Minibinder design against a Desulfovibrio YbeY-like metal-dependent hydrolase

Target sequence: MDECVVVVEYPAHAWLSPFAPRELAVAVRAMAHTAANLTCSTSLSVDLHLVDDAAIQFANRKYMACAGPTNVLSFPGGEGMRGILLFSLDTFGRECLLYGQEPATHILRLLAHGMGHLAGLGHGAVMDTVCAACFEAARVAVD

Starting binder sequence: FIPFLERLERSSLIEVLEALLEQFENSDDPEAREIAEKIRYILEFLKSGVEPDDEERKKLRKYQREIYDFVRRRAQ

Predicted structure:
Amino acid sequence: MDECVVVVEYPAHAWLSPFAPRELAVAVRAMAHTAANLTCSTSLSVDLHLVDDAAIQFANRKYMACAGPTNVLSFPGGEGMRGILLFSLDTFGRECLLYGQEPATHILRLLAHGMGHLAGLGHGAVMDTVCAACFEAARVAVD
Amino acid sequence: FIPFLERLERSSLIEVLEALLEQFENSDDPEAREIAEKIRYILEFLKSGVEPDDEERKKLRKYQREIYDFVRRRAQ
């Protein structure tokens, strides 16, 4: 049973990621397992969609009533439904250049934060703890 | 250099790369001119939307790393 799937919606931009889609699936699976354990959930099933700025900007406006592109959006699944992470390859690439973010570290931090939201967490100390654990689990898994 | 990067905070990835290209392509620094050529290569793919083959993908990732490292060093 495939708990975590990576969908490359924009193959022409996929090279912006320091990890191949298969490696990202390993990372997200490690994060989902970690988040479920720390929140005492049975499991998290996650689809990661690698998109461009246009796609994430559209979703941000339509579903969050927010303007502009962003780096990651989380759509928690209902009971028995898969959670969805949308990750903008374009915003990610831009942030690495403008803010001096090391790409491998930055992508895992963004995905870990998105995972915390999929696990039902809001901002705060619990979110910070879960994100740090997810980041470390994924970093080890793709190392 | 940092104020230059700060002015790009609301720019798209392509716009950021175009601004860096303009900054570096006629620089007195030979390393900056080499970086400019790598930026030009990346822009060709991003603007066209053509999916790179395996060799092109490796080159894009190599150039991305080199550009990132150069910009980071210059911002320090």

The structures and binding effects described here, however plausible, were all predicted and never measured.

Design 1 made the changes E9V and R10Y. The binder's Glu9, in helix 1, had packed on the target's Tyr99 and hydrogen-bonded through its backbone to Arg94, which the neighbouring binder residue Arg10 only grazed. The variant was predicted to bind worse than the starting design. Val9 kept the hydrogen bond but lost Tyr99, perhaps being too short, and Tyr10 found no lasting partner. Packing on the target's Leu97, Leu98 and Trp15 also thinned.

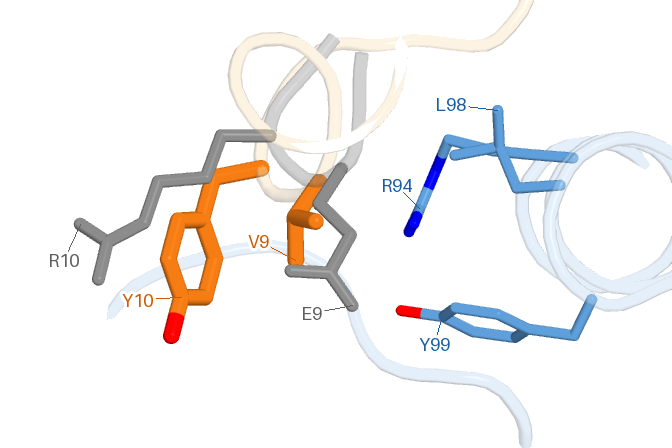
E9V and R10Y beside the target's Arg94, Leu98 and Tyr99, with old side chains gray, new ones orange and target residues blue. Throughout, dashed lines are the polar contacts of just the one model drawn; the discussion ignores those that don't recur across predictions.

Design 2 combined L8F and L46Q. Leu8, in helix 1, had rested on the target's Leu98, and Leu46, in helix 3, on its His13 and Trp15. Under these changes, predicted binding was far worse, and no reliable complex emerged. A polar glutamine may have covered the tryptophan poorly, or the larger phenylalanine may have crowded Leu98.

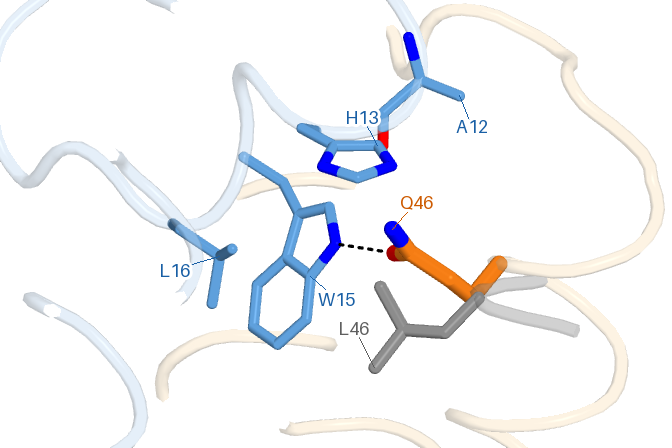
L46Q with the target's Ala12, His13, Trp15 and Leu16.

Design 3 introduced L60R and R61M in helix 4. Both original residues had packed on the target's Trp15, and Arg61 had also hydrogen-bonded to the backbone of Trp15 and Ser17. The pair gave a severely compromised predicted affinity. The binder could not be placed with confidence. Methionine cannot replace arginine's side-chain hydrogen bonds, and Arg60 brought bulk and charge to a hydrophobic contact, so either could have been responsible.

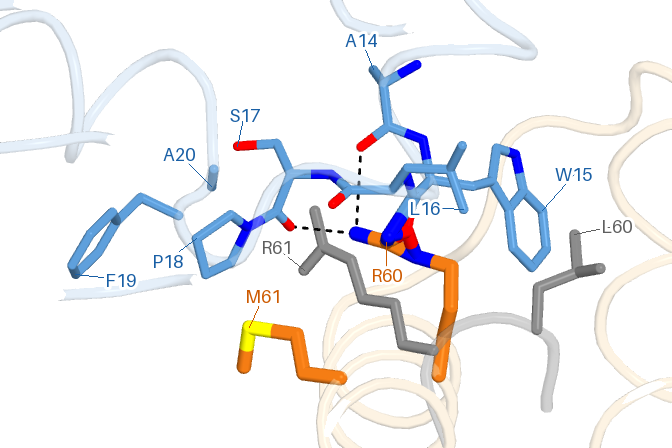
L60R and R61M near the target's Trp15, Leu16 and Ser17.

Design 4 changed two loop residues with R10E and E51Q. Arg10 had brushed the target's Arg94, while Glu51 had lain against its Pro11 and Ala12. Edited this way, the binder was expected to bind much less strongly. Gln51 kept the same partners, Glu10 had no steady one, and the binder's Leu8 came off the target's Leu98. These modest differences did not explain so large a drop.

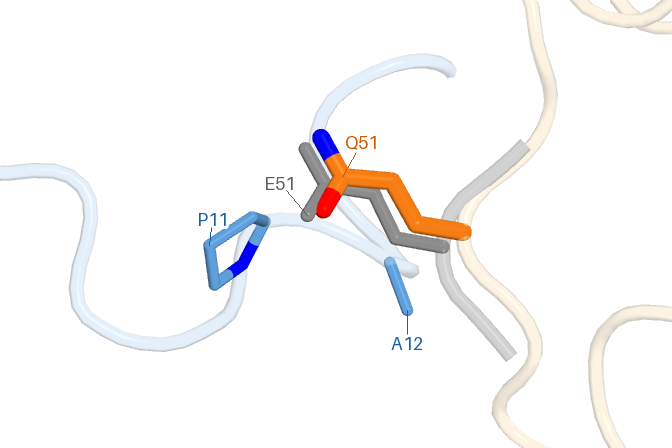
E51Q beside the target's Pro11 and Ala12.

Design 5 carried R61F and V71A, both in helix 4. Arg61 had held the target's Trp15 and Ser17, whereas Val71 had only just reached its Leu97. The prediction was a far worse binder, with no dependable binding position. As in design 3, position 61 had lost its hydrogen-bonding side chain, which suggested that hydrophobic bulk was no substitute, although V71A may have contributed.

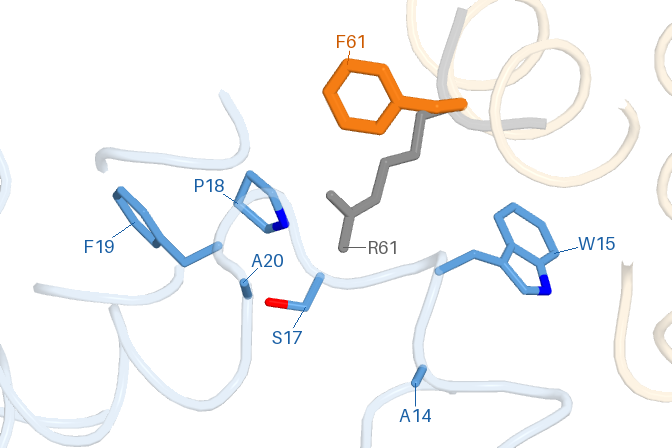
R61F near the target's Trp15, Ser17 and Pro18.

Design 6 paired E9L with L13Y. Glu9 had contacted the target's Arg94 and Tyr99, and Leu13, in helix 2, had sat between its Leu16 and Arg94. This variant was predicted to bind far worse. Its placement was too uncertain to read contacts from, but a tyrosine ring might have been too large for the space that Leu13 filled.

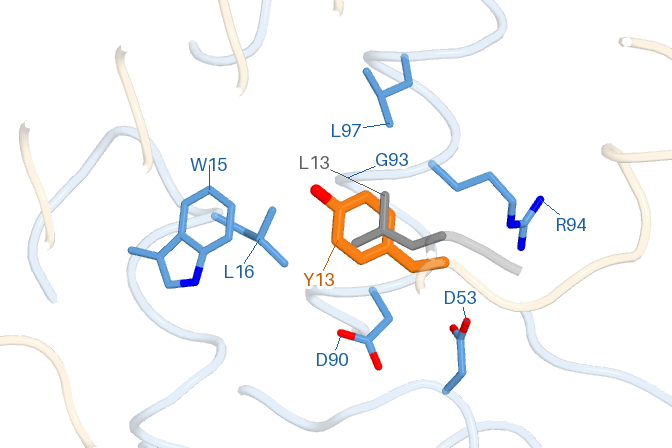
L13Y among the target's Leu16, Asp90, Gly93, Arg94 and Leu97.

Design 7 made three changes, E51L, L60A and Y68V. Glu51 had touched the target's Pro11 and Ala12, and Leu60 its Trp15. Tyr68, in helix 4, had packed on the target's Cys96, Gly100, Gln101 and Pro103 and hydrogen-bonded to the backbone from Gly100 to Glu102. Under these changes, computed binding was better, and this became the best design so far.

Leu51 and Ala60 kept their predecessors' partners, while Val68 gave up the hydrogen bonds and settled on Cys96, Leu97 and Gly100. The binder's Leu13, Pro52 and Gln64 gained the target's Gly93, Trp15 and Pro103 respectively, though Arg61 and Gln64 stopped packing on Trp15. Smaller side chains may have let helix 4 seat more comfortably, and leucine probably suited the nonpolar Pro11 and Ala12, but no single change could be credited.

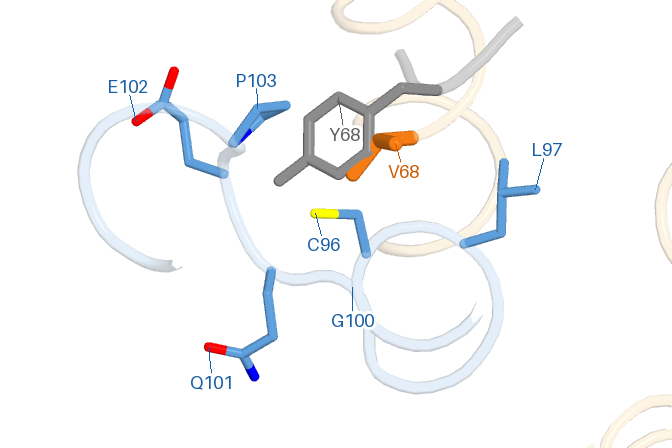
Y68V with the target's Cys96, Leu97 and Gly100 through Pro103.

Design 8 added I42P and V68S to design 7. Ile42, in helix 3, had packed on the target's Trp15, and Val68 on its Cys96, Leu97 and Gly100. Introduced together, the changes lowered the predicted affinity. Pro42 scarcely reached Trp15, while Ser68 hydrogen-bonded to the backbone of Cys96 and Leu97 and packed only on Leu97. The binder's Arg72 gained Tyr99, but its Leu8 and Gln64 lost Leu98 and Pro103. The new bonds apparently did not repay the lost packing, and proline may also have distorted its helix.

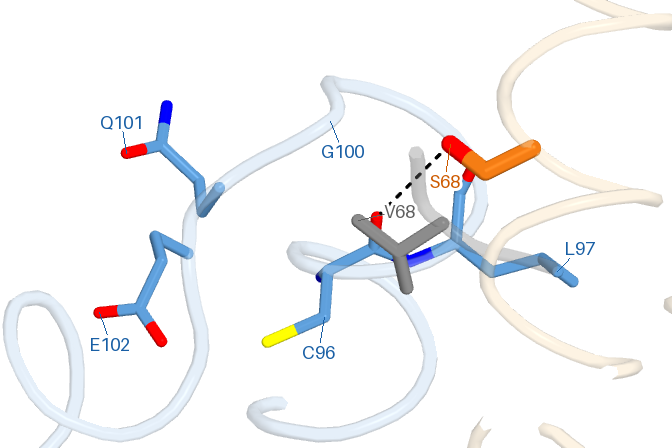
V68S beside the target's Cys96, Leu97 and Gly100.

Design 9, also built on design 7, carried S11L and Q64N. Ser11, in the loop after helix 1, had barely met the target's Arg94. Gln64, in helix 4, had packed on the target's Leu16 and Pro103 and hydrogen-bonded to the Leu16 backbone. So edited, the binder was expected to bind more strongly, and it became the best design so far.

Leu11 made a backbone hydrogen bond to Arg94, and the shorter Asn64 packed on Trp15 instead. The binder's Arg61 returned to Trp15, Pro52 moved from Trp15 to Ala12, and Leu20 reached Leu97, while Val16 and Val68 let go of Arg94 and Gly100. Since Leu11 bonded through its backbone, any benefit from it may have come from repositioning the loop.

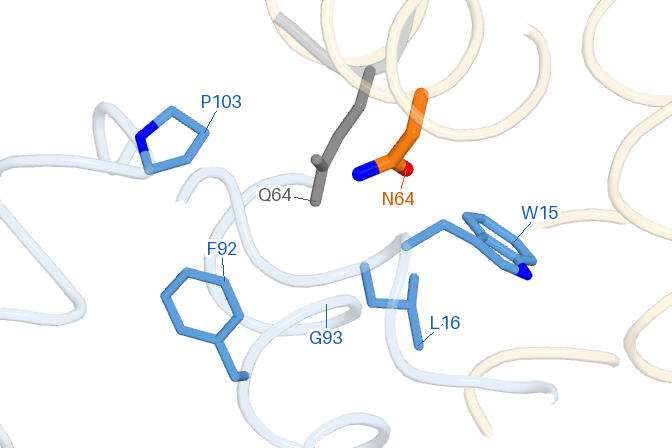
Q64N with the target's Trp15, Leu16 and Pro103.

Design 10 added E9L and I42Y to design 9. Glu9 had still been in contact with the target's Arg94 and Tyr99, and Ile42 with its Trp15. The computed result was a far worse binder, lacking a trustworthy arrangement on the target. Tyrosine may have overfilled the space beside Trp15, although E9L, shared with design 6, was also a suspect.

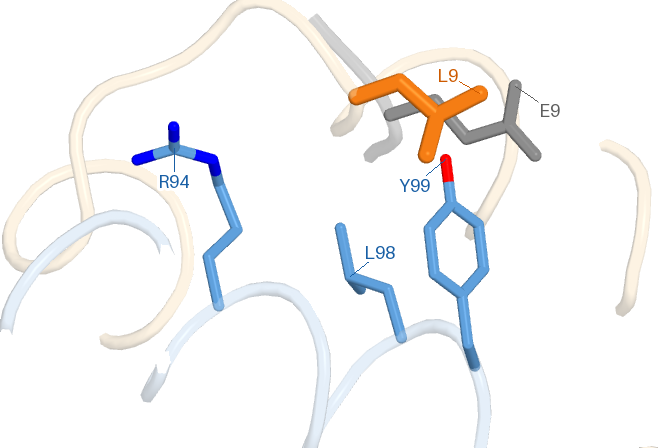
E9L near the target's Arg94, Leu98 and Tyr99.

Design 11 combined L20E and R72Y. Leu20, in helix 2, had packed on the target's Leu97. Arg72, in helix 4, had lain along the target's Gly100 and Glu102, hydrogen-bonding to the Gly100 backbone. The variant was predicted to bind far worse than design 9, and no convincing complex was found. Glutamate put a charge at a hydrophobic contact and tyrosine removed a positive charge beside Glu102, both plausible costs.

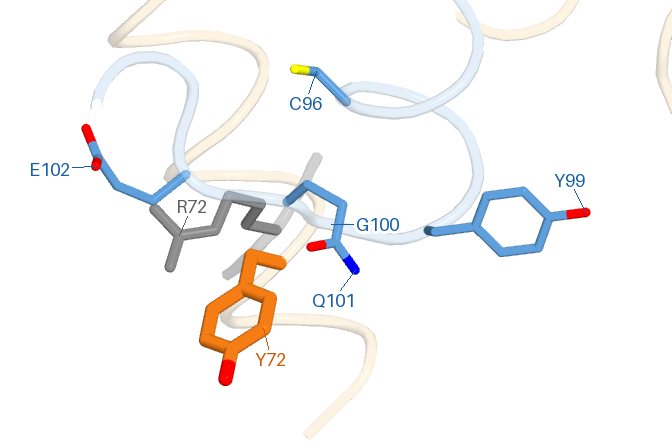
R72Y near the target's Tyr99, Gly100, Gln101 and Glu102.

Design 12 introduced E9R and L51V. Glu9 had engaged the target's Arg94 and Tyr99, while in design 9 Leu51 had touched only its Pro11. Under this pair, modelled binding was better, making it the best design so far. Arg9 kept the glutamate's contacts, and Val51 reached both Pro11 and Ala12. The compact valine may have fitted that patch more closely, and arginine's long side chain could have lain well against the tyrosine ring, but their effects were not separated.

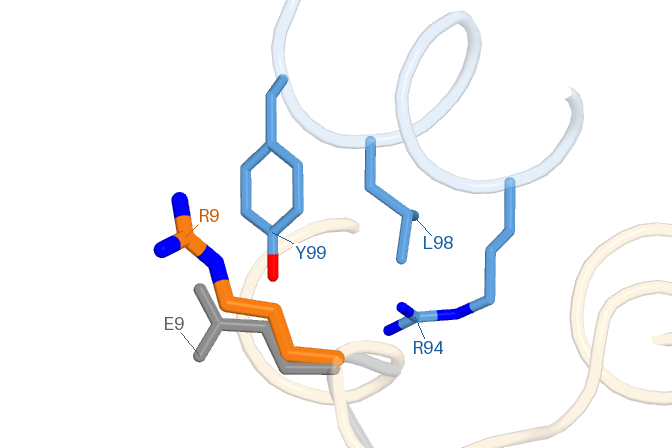
E9R beside the target's Arg94, Leu98 and Tyr99.

Design 13 applied R9L and R10G to design 12. Arg9 had touched the target's Arg94 and Tyr99, and Arg10 had no persistent contact. With these changes introduced, predicted affinity was roughly conserved, and design 12 was kept. Leu9 lost the hydrogen bond to Arg94 but packed on Leu98 as well as Tyr99, perhaps an even trade, and Gly10 stayed free of the target. This tolerance of Leu9 pointed to L13Y and I42Y as the likelier problems in designs 6 and 10, though the backgrounds differed.

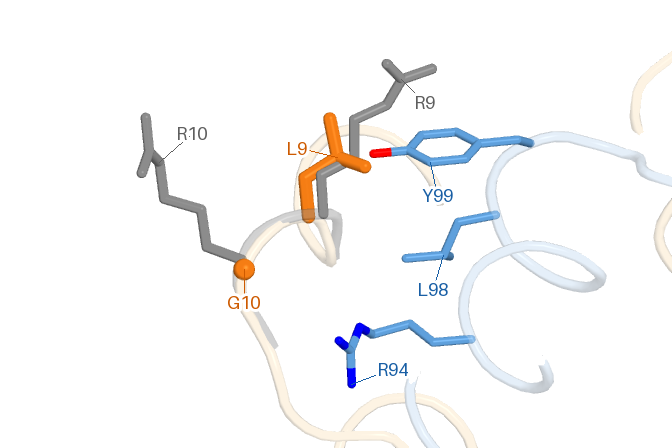
R9L and R10G with the target's Arg94, Leu98 and Tyr99.

Design 14 carried I42M and R74L. Ile42 had packed on the target's Trp15, while Arg74, in helix 4, had made no regular contact. With these edits the binder was expected to bind less strongly than design 12. Met42 still touched Trp15 and Leu74 stayed off the target, so the contacts offered no explanation.

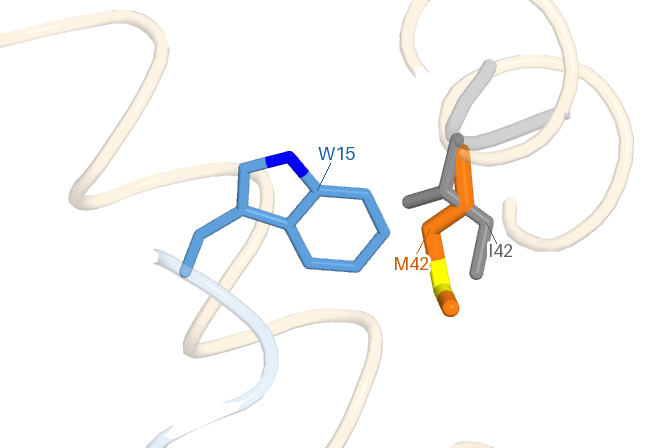
I42M against the target's Trp15.

Design 15 paired I42M with D54E. Ile42 had rested on the target's Trp15, and Asp54, in helix 4, had no stable target partner. The prediction was again a worse binder. Met42 stayed on Trp15 and Glu54 gained nothing, but the binder's Arg61 lost its packing on the tryptophan. With I42M common to designs 14 and 15, flexible methionine probably supported this site less well than branched isoleucine, though it was never tried alone.

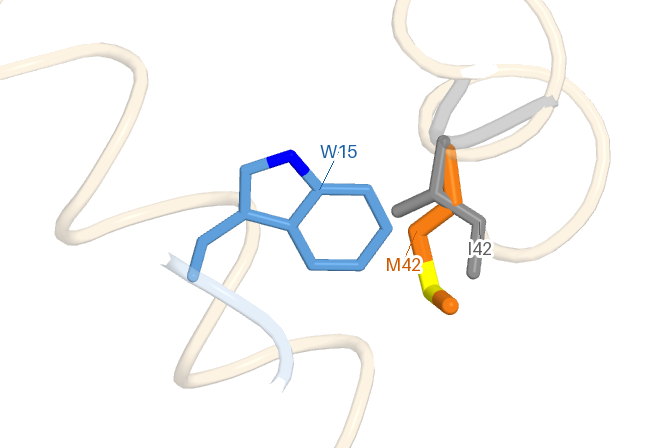
I42M beside the target's Trp15.

Design 16 combined L5N, L13M and R61D. Leu5, in helix 1, had skimmed the target's Leu97 and Leu98, and Leu13 had nestled among its Leu16, Asp90, Gly93 and Arg94. Arg61 had packed on the target's Trp15 and hydrogen-bonded to the Ser17 backbone. The variant was predicted to bind far worse, and its position on the target was unresolved. Short, acidic aspartate was unlikely to reproduce either role of Arg61, but the two leucine replacements could also have mattered.

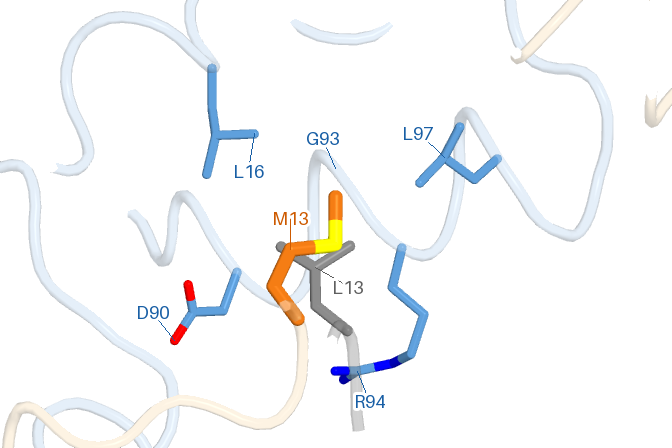
L13M among the target's Leu16, Asp90, Gly93, Arg94 and Leu97.

Design 12 was the best overall, with a confidently modelled interface and far better predicted binding than the start. It carried E9R, S11L, E51V, L60A, Q64N and Y68V.

Final binder sequence: FIPFLERLRRLSLIEVLEALLEQFENSDDPEAREIAEKIRYILEFLKSGVVPDDEERKKARKYNREIVDFVRRRAQ

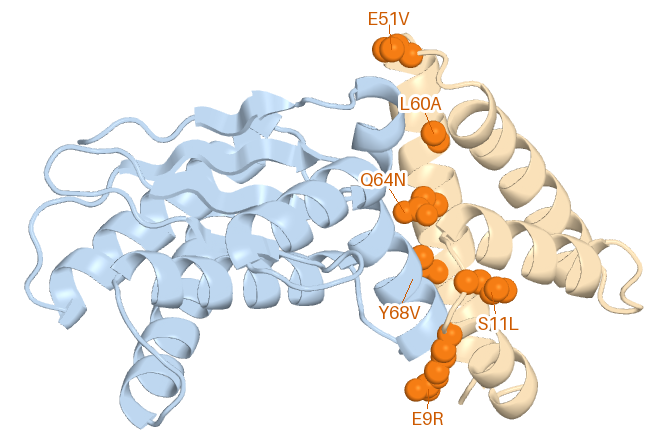
The whole final complex, with the target pale blue, the binder pale orange and side chains that differ from the start as orange spheres.

The predictions favored close, mostly hydrophobic packing on two parts of this target. Around its Trp15, they favored the binder's Ile42, Leu46, a small Ala60, Asn64 and Arg61, which also hydrogen-bonded to the Ser17 backbone. Nearby, compact, nonpolar Val51 covered the target's Pro11 and Ala12. Along the target's helix from Asp90 to Tyr99, they favored aliphatic side chains at binder positions 8, 13, 16, 17, 20, 68 and 71, with backbone hydrogen bonds from positions 9 and 11 to Arg94. Arginine or leucine at position 9 could cover Tyr99. At the edge, the binder's Arg65 formed a salt bridge with the target's Glu102, and Arg72 bonded to the Gly100 backbone.

The predictions disfavored designs that replaced the binder's Arg61, Ile42 or Leu13, put aromatic rings at positions 8 or 72, or put polar or charged groups at 20, 46 or 60, as well as those with Glu10 or Ser68. Because every change was tested alongside others, these preferences remained inferences, firmest where several designs agreed, as at positions 42 and 61.